Substitutions in a helical minibinder against a Comamonadaceae response regulator domain

Target, a response regulatory domain-containing protein from Comamonadaceae: MTQSVPHTLKVFHADDSPLMRERVAGMLESVAMAVVGHAETPQYAIEGILALHPDVVVLDVQLDGGSGLQVLRAVRHVAPDIAFVVFSNHSDPAYRKRYLDEGAQAFLDKSTEFDQLARVVTQACPVITH

Starting binder, 83 residues: MESDRRLVREALRELFDIMFDYIDDPALAIRKAEAIKRRIERELRREGGSRLLRDMLRLVDYFIEILERRERRRRRRRRRRRR

Backbone model:
């Protein structure tokens, strides 16, 4: 659970939009975070997250062929130390409640809260002591 | 490591297909998921445990638990309808 803080937070991005993946990568790299992998489908996201063991997953509600909820539930069952920040256009109160109840650390709307993403990703990580 | 990732990707695709294709037959879905479990267990025995394969095995068990709950609900509904 506790481990040394790397100089760079490792982020995995599950989103089926190439434009959004480009924008998020640009934002996070500008603040010394690394996007270590990405996926468009729930299956590829689960495999990649478990293989790469990122510090934080940025997770869209809607993925190609399934939902982000499938990813959240599966990964939290197996590796609950990985933090999830949901980042989606599908942000009505029911989605927010459901994902937060299932253990996501935060829920952000893509259209109104994009500028908060880097701060929220940082805050989602547990404190790590050297 | 690359072969483990490929096995896990294939197993996940199969699991998701099983959950969708056999929504009305959880008992058959369970048998198919158990076959996946046995395949992962064989790979774990060959050369010590990869963390990824151990995590995948726990994930297969999670899906089987979901399917078992579906099967119990289906059996209760059938008993009520037969009355």
């Amino acid at each position: 659970m506790t481990q040394s803080v790397p100089h760079t937070l490792k982020v995995f991005h599950a989103d089926d939009s190439p434009l959004m993946r480009e924008r998020v990568a640009g934002m996070l790299e500008s603040v010394a975070m690394a996007v270590v992998g990405h996926a468009e489908t729930p299956q590829y996201a689960i495999e990649g997250i478990l293989a790469l063991h990122p510090d934080v997953v940025v997770l869209d509600v809607q993925l190609d062929g399934g939902s982000g909820l499938q990813v959240l539930r599966a990964v939290r069952h197996v590796a609950p130390d990985i933090a999830f920040v949901v980042f989606s256009n599908h942000s009505d109160p029911a989605y927010r409640k459901r994902y937060l109840d299932e253990g996501a650390q935060a829920f952000l709307d893509k259209s109104t809260e994009f500028d908060q993403l880097a701060r929220v990703v940082t805050q989602a990580c547990p404190v790590i002591t050297h | 490591m690359e072969s483990d990732r490929r096995l896990v990707r294939e197993a996940l695709r199969e699991l998701f297909d099983i959950m969708f294709d056999y929504i009305d037959d959880p008992a058959l879905a369970i048998r198919k998921a158990e076959a996946i479990k046995r395949r992962i267990e064989r790979e774990l025995r060959r050369e010590g445990g990869s963390r990824l394969l151990r995590d995948m095995l726990r994930l297969v068990d999670y899906f089987i638990e979901i399917l078992e709950r579906r099967e119990r609900r289906r059996r209760r509904r059938r008993r009520r309808r037969r009355r």

The site is mainly helical. One target stretch, from Pro42 to His53, presents the acidic Glu47 beside the nonpolar Ile46, Leu50 and Ala51. A second carries Gln70, Arg73, Ala74, His77 and Val78. The starting binder lays helix 1 mostly along the first stretch, while helix 3 reaches across both.

Every structure and every change in binding described here is a prediction, and none is measured. Substitutions are always in the binder, and each mutant is compared with the parent, the best design up to that point.

Mutant 1. Asp55Leu, Leu59Val and Tyr62Phe alter helix 3, where Asp55 rests on target Val78, Leu59 on target Ala74 and Val78, and Tyr62 on target His77. The result is a large predicted loss. The model cannot place the binder reliably, so there are no new contacts to read and no single substitution to blame.

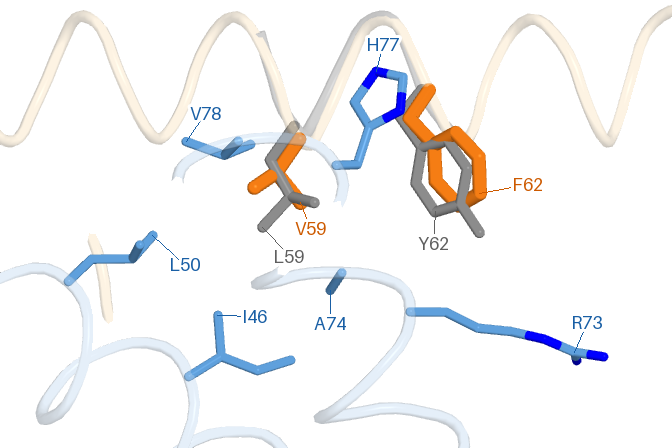
Tyr62Phe and Leu59Val overlaid near target Ala74, His77 and Val78, with old side chains in gray, new ones in orange and target residues in blue. Dashes in these pictures mark polar contacts in a single prediction; a bond that most other predictions lack is treated as absent in the text.

Mutant 2. Arg9Glu, Arg13Gly and Phe16Ile fall in helix 1. Arg9 lies against target Tyr44 and forms a salt bridge with target Glu47, Arg13 grazes target Gln43, and Phe16 covers target Pro42, Gln43, Ile46 and Gln70. By the model, this mutant is far less likely to bind. No dependable pose emerges. Charge repulsion at position 9, a helix loosened by glycine and the missing ring could all contribute.

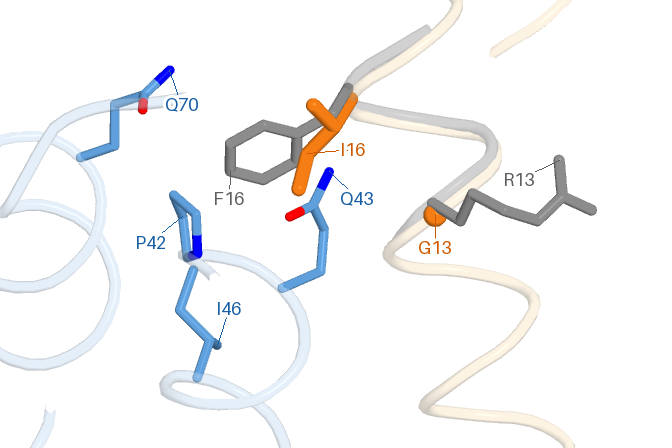
Phe16Ile and Arg13Gly overlaid near target Pro42, Gln43, Ile46 and Gln70.

Mutant 3. Phe16Met comes with Arg51Glu and Asp55Ile. Besides the Phe16 patch, this involves the hydrogen bond from Arg51 to target His53 and the contact of Asp55 with target Val78. The combination is predicted to be severely damaging. Its placement is uncertain, perhaps because both contacting helices are disturbed at once.

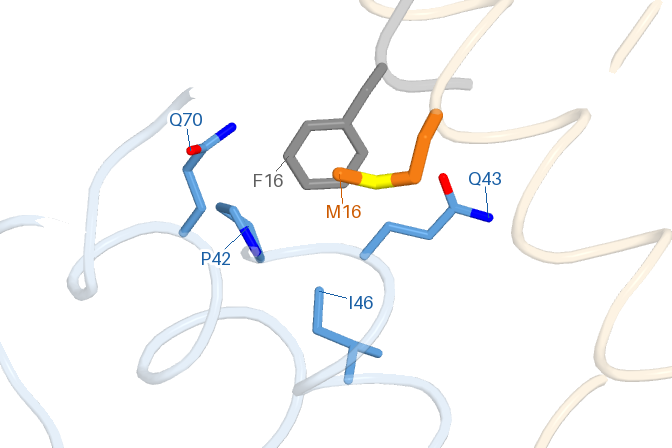
Phe16Met with target Pro42, Gln43, Ile46 and Gln70.

Mutant 4. Arg5Leu, Leu12Phe and Phe16Ile run along one face of helix 1. Arg5 pairs with target Glu47 and touches target Ala51, while Leu12 sits on target Gln43, Ile46 and Glu47, one turn from Phe16. The mutant underperforms badly in silico. It has no trustworthy pose. Leucine cannot make a salt bridge, and moving the aromatic bulk from position 16 to 12 may spoil the fit.

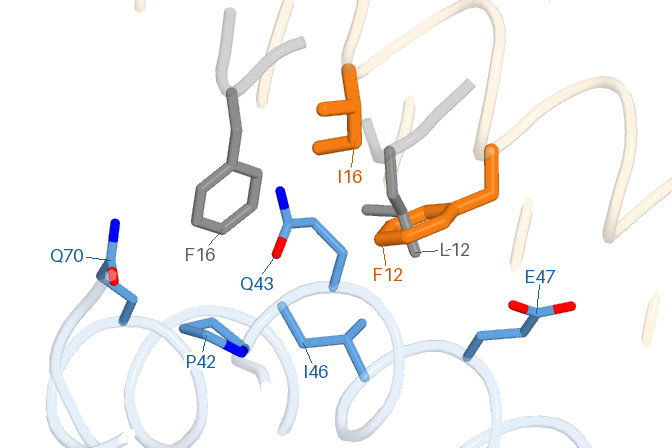
Leu12Phe and Phe16Ile with target Pro42, Gln43, Ile46, Glu47 and Gln70.

Mutant 5. Phe16Met and Asp55Glu replace the ring beside target Pro42 and Ile46 and lengthen the acid on target Val78. By the score, the pair is far inferior. Again the model finds no settled arrangement. Nonpolar character at 16 and charge at 55 are both preserved, which suggests that shape matters at one or both positions.

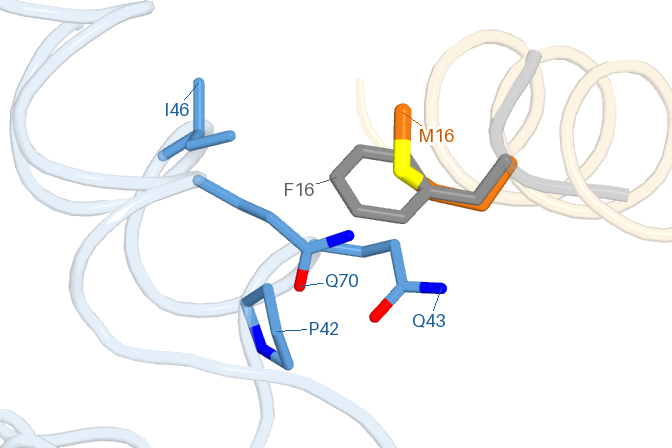
Phe16Met overlaid near target Pro42, Gln43, Ile46 and Gln70.

Mutant 6. Leu7Ile, Ile40Val and Ile66Glu change one residue in each helix, none in steady contact with the target. This gives a predicted gain, and all three pass into the new parent. Glu66 forms a salt bridge with target Arg73, and binder Tyr62 now also leans on that arginine. The charge pair is a plausible cause, although the other two substitutions could help through the binder's own packing.

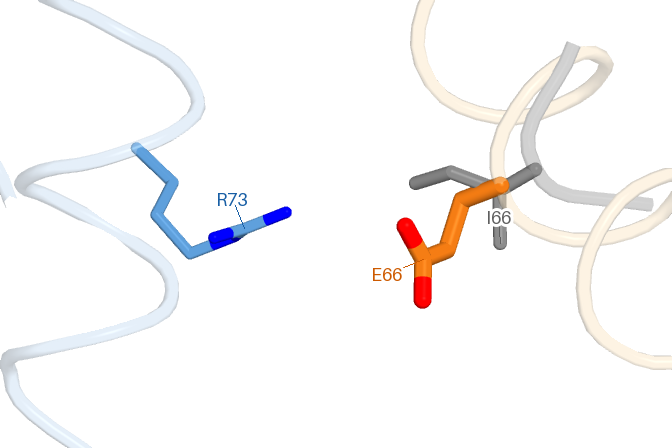
Ile66Glu with target Arg73.

Mutant 7. Leu12Thr, Phe16Ala and Leu59Met alter the nonpolar middle of the interface. Leu12 and Phe16 share target Gln43 and Ile46, and Leu59 in this parent touches target Leu50, Ala74 and Val78. A steep predicted loss follows. No reliable complex is obtained, possibly because threonine and alanine are too small to cover the surface around target Ile46.

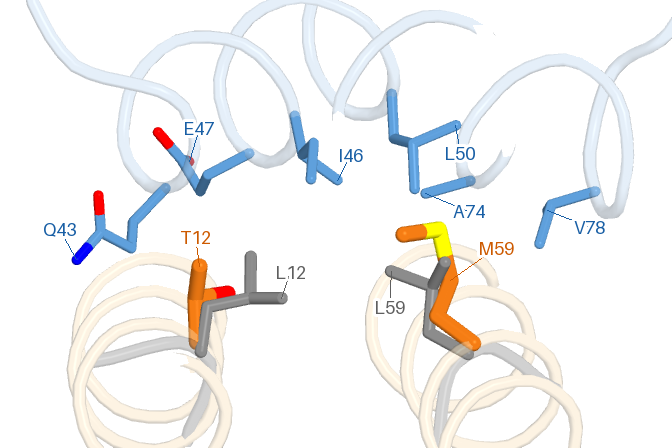
Leu59Met and Leu12Thr overlaid near target Gln43, Ile46, Leu50, Ala74 and Val78.

Mutant 8. Arg9Ser replaces one partner of target Glu47, and Arg69Lys changes a residue lying near the like-charged target Arg73. The pair is predicted to be tolerated, with about the same standing as the parent, which is kept. Ser9 hydrogen-bonds to target Glu47, perhaps partly making up for the salt bridge, and Lys69 leaves the like charges close. Binder Arg5 and Val8 stop packing against target Glu47, and binder Phe16 loses target Gln70.

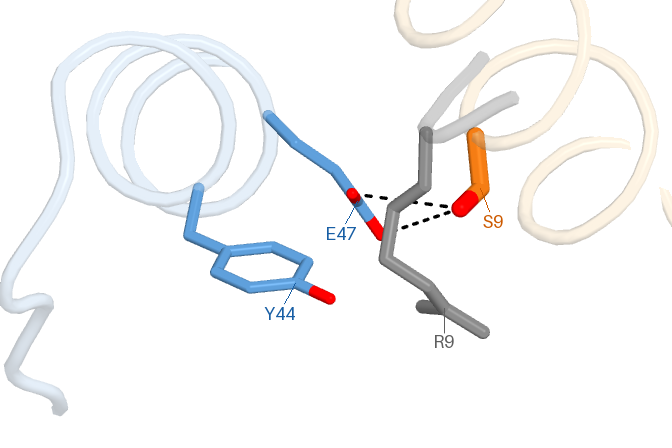
Arg9Ser with target Tyr44 and Glu47.

Mutant 9. Val8Ala and Leu59Val each shrink a side chain. Val8 rests on target Glu47, and Leu59 on target Leu50, Ala74 and Val78. The mutant outperforms the parent in silico, and both substitutions are carried forward. Ala8 only brushes target Glu47, Val59 now meets target Ile46, and binder Phe63 comes onto target Ile46 and Ala74. Less bulk may let the helices settle and bring that ring in, though the two effects are not separated. Leu59Val also appears in mutant 1, so a poor combination can contain an acceptable substitution.

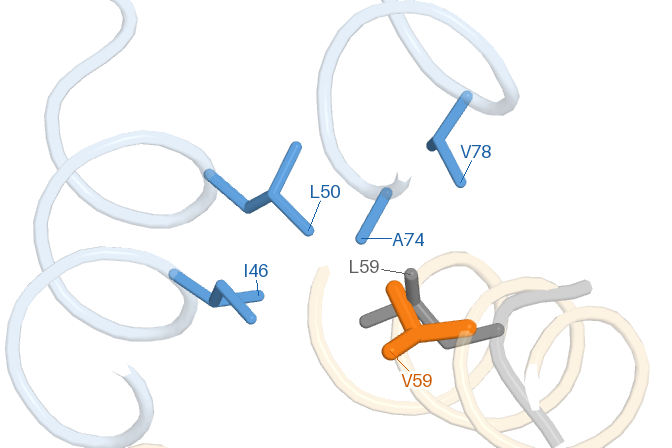
Leu59Val with target Ile46, Leu50, Ala74 and Val78.

Mutant 10. Leu52Phe enlarges a residue on target Leu50 and Ala51. Glu66Leu removes an acid that, in the current parent, no longer holds a steady target contact. By the score, the mutant is inferior. Phe52 keeps both contacts and adds target Glu47, while Leu66 makes no lasting contact. This does not explain the drop, although a looser attraction between Glu66 and target Arg73 may be lost.

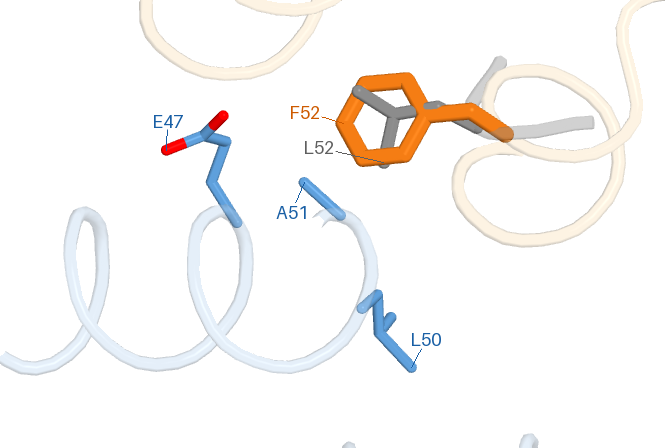
Leu52Phe with target Glu47, Leu50 and Ala51.

Mutant 11. Arg9Ser returns with Phe20Tyr and Leu52Ala. Arg9 bridges to target Glu47, Phe20 has no steady partner on the target, and Leu52 covers target Leu50 and Ala51. The model makes binding much less likely. Ser9 again hydrogen-bonds to target Glu47, but Ala52 loses its contacts and Tyr20 gains none. Binder Arg5 no longer packs against target Glu47 or Ala51, and binder Leu12 leaves Glu47. Since Ser9 is tolerated in mutant 8, the shortened side chain at 52 is the leading suspect.

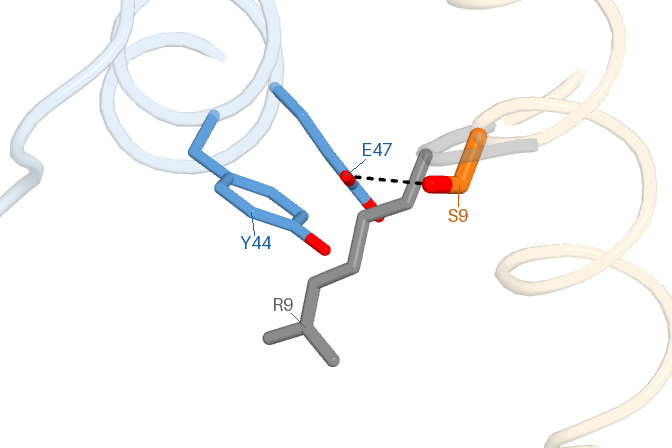
Arg9Ser with target Tyr44 and Glu47.

Mutant 12. Asp55Leu and Tyr62Phe remove polar groups from helix 3, where Asp55 touches target Val78 and Tyr62 lies over target Arg73, Ala74 and His77. The predicted loss is large. The binder takes a different pose, with Leu55 on target Ile46 and Phe62 among target Tyr44, Glu47, Gly48, Ala51 and Leu52. A greasier helix face may be less able to specify one orientation.

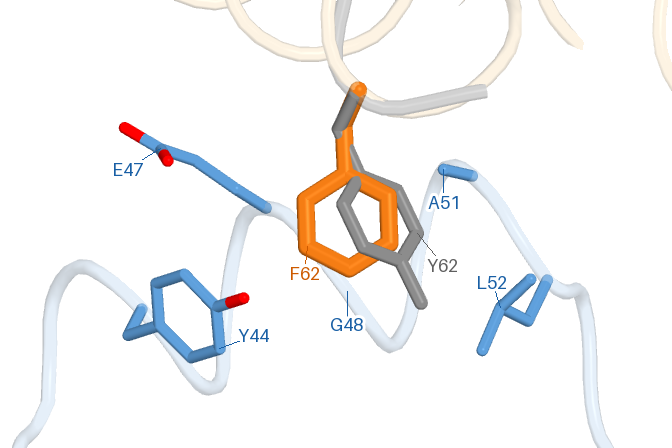
Tyr62Phe in an overlay with target Tyr44, Glu47, Gly48, Ala51 and Leu52.

Mutant 13. Leu52Phe and Tyr62Phe are combined with Arg58Lys. Leu52 and Tyr62 sit as just described, and Arg58 rests on target Val78 while hydrogen-bonding to the backbone of target His77 and Val78. The mutant is level with the parent in silico and is not adopted. Phe52 adds target Glu47, Phe62 keeps the tyrosine's contacts, and Lys58 retains the packing without the hydrogen bonds. Binder Arg69 comes near target Arg73, a like charge. The hydroxyl at 62 appears dispensable here, which points toward Asp55Leu in mutant 12.

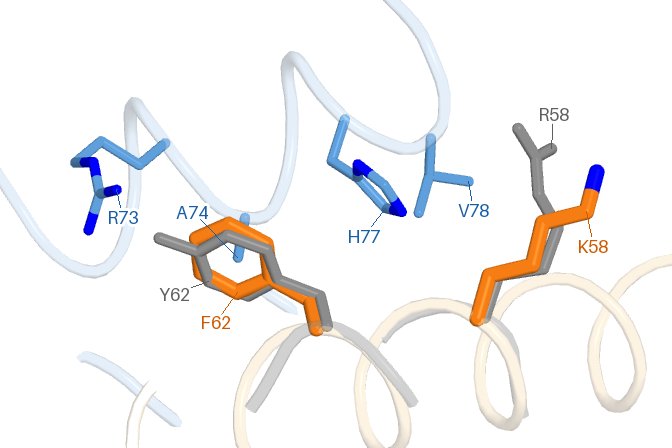
Tyr62Phe and Arg58Lys with target Arg73, Ala74, His77 and Val78.

Mutant 14. Ser3Tyr changes a residue with no steady target contact, and Asp55Leu again replaces the acid on target Val78. The pair is predicted to be damaging. Tyr3 finds no partner, while the pose shifts and Leu55 once more lands on target Ile46. The repeated shift suggests that Asp55 helps set the binder's orientation, whereas leucine is drawn to another nonpolar spot.

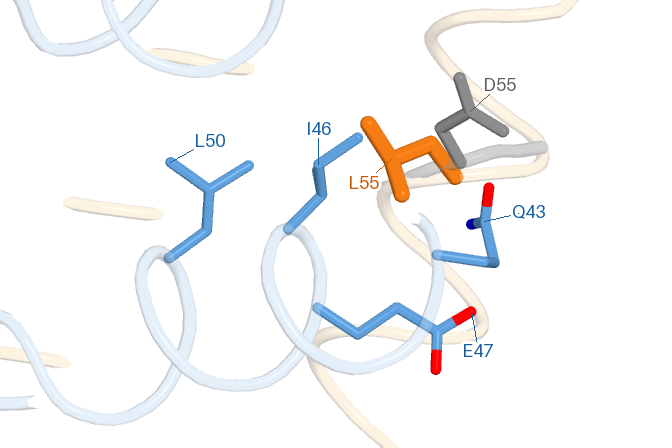
Asp55Leu in an overlay with target Gln43, Ile46, Glu47 and Leu50.

Mutant 15. Arg9Lys, Leu52Phe and Phe63Glu alter the contacts with target Tyr44 and Glu47, Leu50 and Ala51, and Ile46 and Ala74, respectively. This mutant falls far below the parent by the score. Its pose is unresolved. Lys9 keeps the charge and Phe52 is tolerated in mutant 13, so the likeliest cost is an acid facing the nonpolar surface that Phe63 covers.

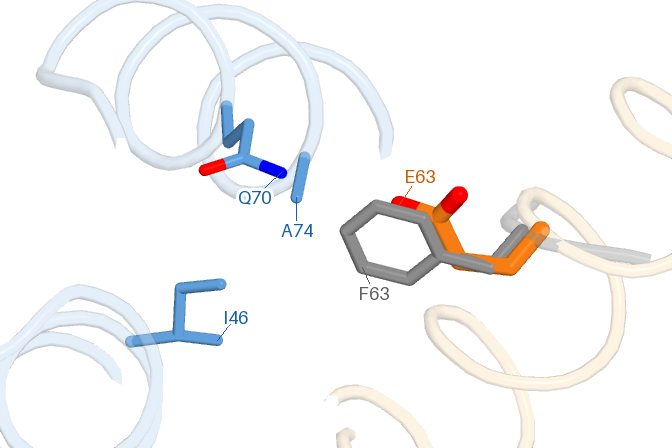
Phe63Glu overlaid near target Ile46, Gln70 and Ala74.

Mutant 16. Phe20Ala trims a residue without a steady target contact, and Met56Phe replaces one that just reaches target Glu47 and Leu50. The mutant underperforms in silico. Neither new side chain engages the target consistently, although binder Val59 gains target Val78. The contacts offer little explanation, and packing within the binder may be involved.

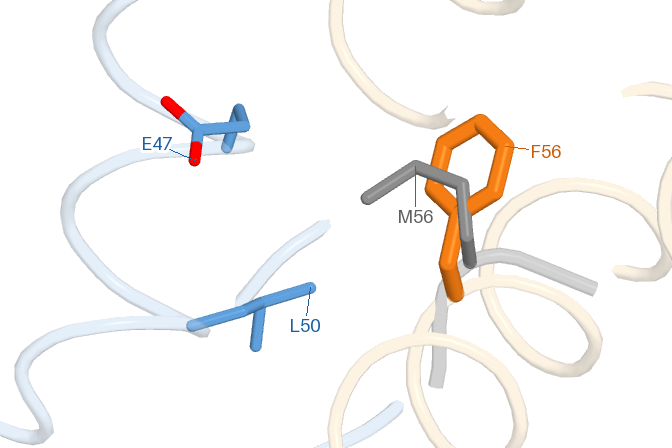
Met56Phe with target Glu47 and Leu50.

Mutant 17. Arg5Pro and Phe63Trp replace a salt-bridge partner of target Glu47 and the ring on target Ile46 and Ala74. The model finds this mutant far less likely to bind. It yields no credible placement. Proline removes the charge and can disturb a helix, while tryptophan may be too large for the space.

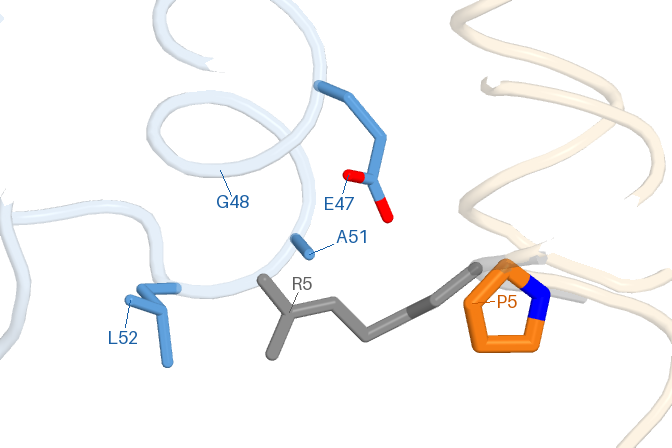
Arg5Pro with target Glu47, Gly48, Ala51 and Leu52.

Mutant 18. Arg5Asn, Phe16Trp and Asp55Trp affect the bridge to target Glu47, the patch around target Pro42 and Ile46, and the contact with target Val78. Together they bring a heavy predicted loss. With no firm pose to inspect, a lost charge pair and crowding by two large rings are both possible causes.

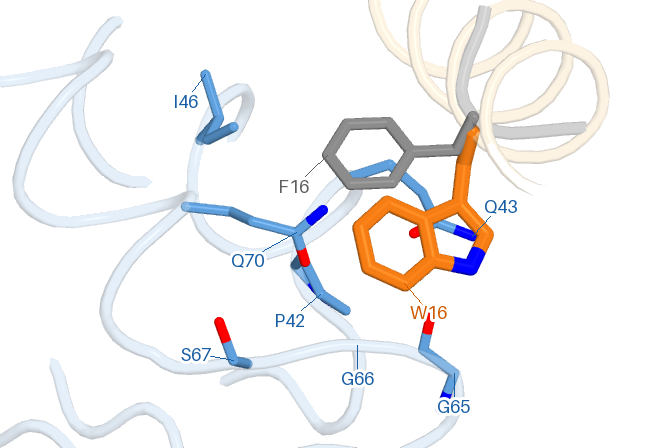
Phe16Trp overlaid near target Pro42, Gln43, Ile46 and Gln70.

Mutant 19. Arg5Glu, Leu52Phe and Arg58Asn replace the arginine paired with target Glu47, the leucine on target Leu50 and Ala51, and the arginine bonded to the backbone of target His77 and Val78. The set is predicted to be strongly damaging. Glu5 sits close to target Glu47, acid against acid, and Asn58 scarcely reaches target His77 and Val78. Phe52 packs as it does in mutant 13, so repulsion at 5 and lost reach at 58 are the more probable causes.

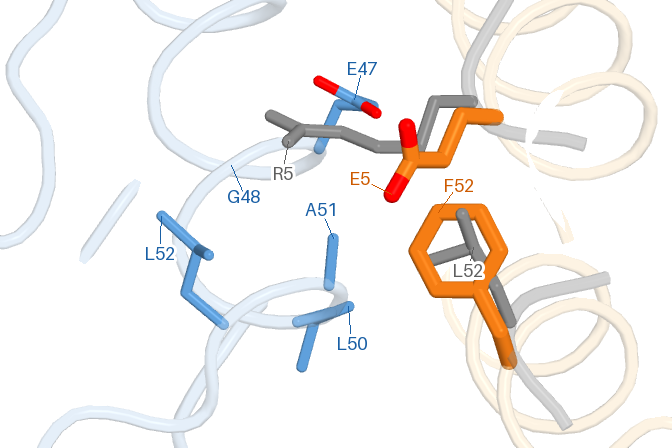
Leu52Phe and Arg5Glu with target Glu47, Gly48, Leu50, Ala51 and Leu52.

The best design is mutant 9, which carries Leu7Ile, Val8Ala, Ile40Val, Leu59Val and Ile66Glu. It is far superior to the start by the score, and its interface is predicted with confidence.

Final binder: MESDRRIAREALRELFDIMFDYIDDPALAIRKAEAIKRRVERELRREGGSRLLRDMLRVVDYFIEELERRERRRRRRRRRRRR

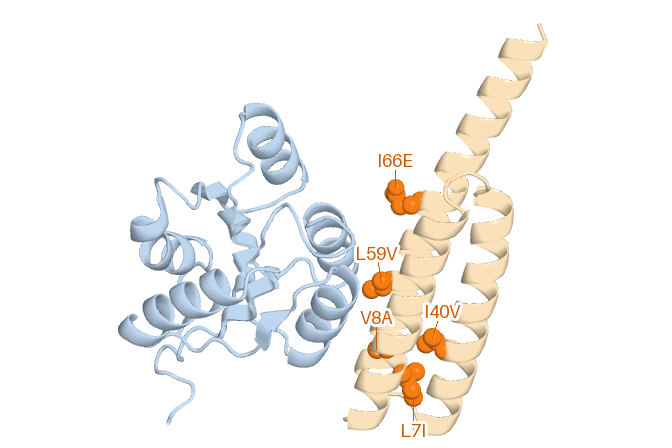
The final complex, with the target in pale blue, the binder in pale orange and side chains that differ from the start as orange spheres.

Against this target, the predictions favor nonpolar cover for target Ile46 and its neighbors, supplied by binder Leu12, Phe16, Val59 and Phe63. Every mutant that replaces either phenylalanine fares much worse, though always with other substitutions present. Smaller side chains at binder positions 8 and 59 are favored as a pair. Binder position 52 suits leucine or phenylalanine over target Leu50 and Ala51, and position 62 takes tyrosine or phenylalanine over target Arg73, Ala74 and His77.

Around that center, the predictions favor binder Arg5 and Arg9 facing target Glu47, with serine tolerated at 9 in one combination. They also favor Asp55 and a long basic residue at 58 beside target Val78. Glu66 near target Arg73 is worth keeping, although its salt bridge is not steady in the final model. The changes to avoid, as inferred from these combinations, are acids facing target Glu47 or the Ile46 and Ala74 patch, stripping bulk from binder positions 12, 16 or 52, and making position 55 hydrophobic.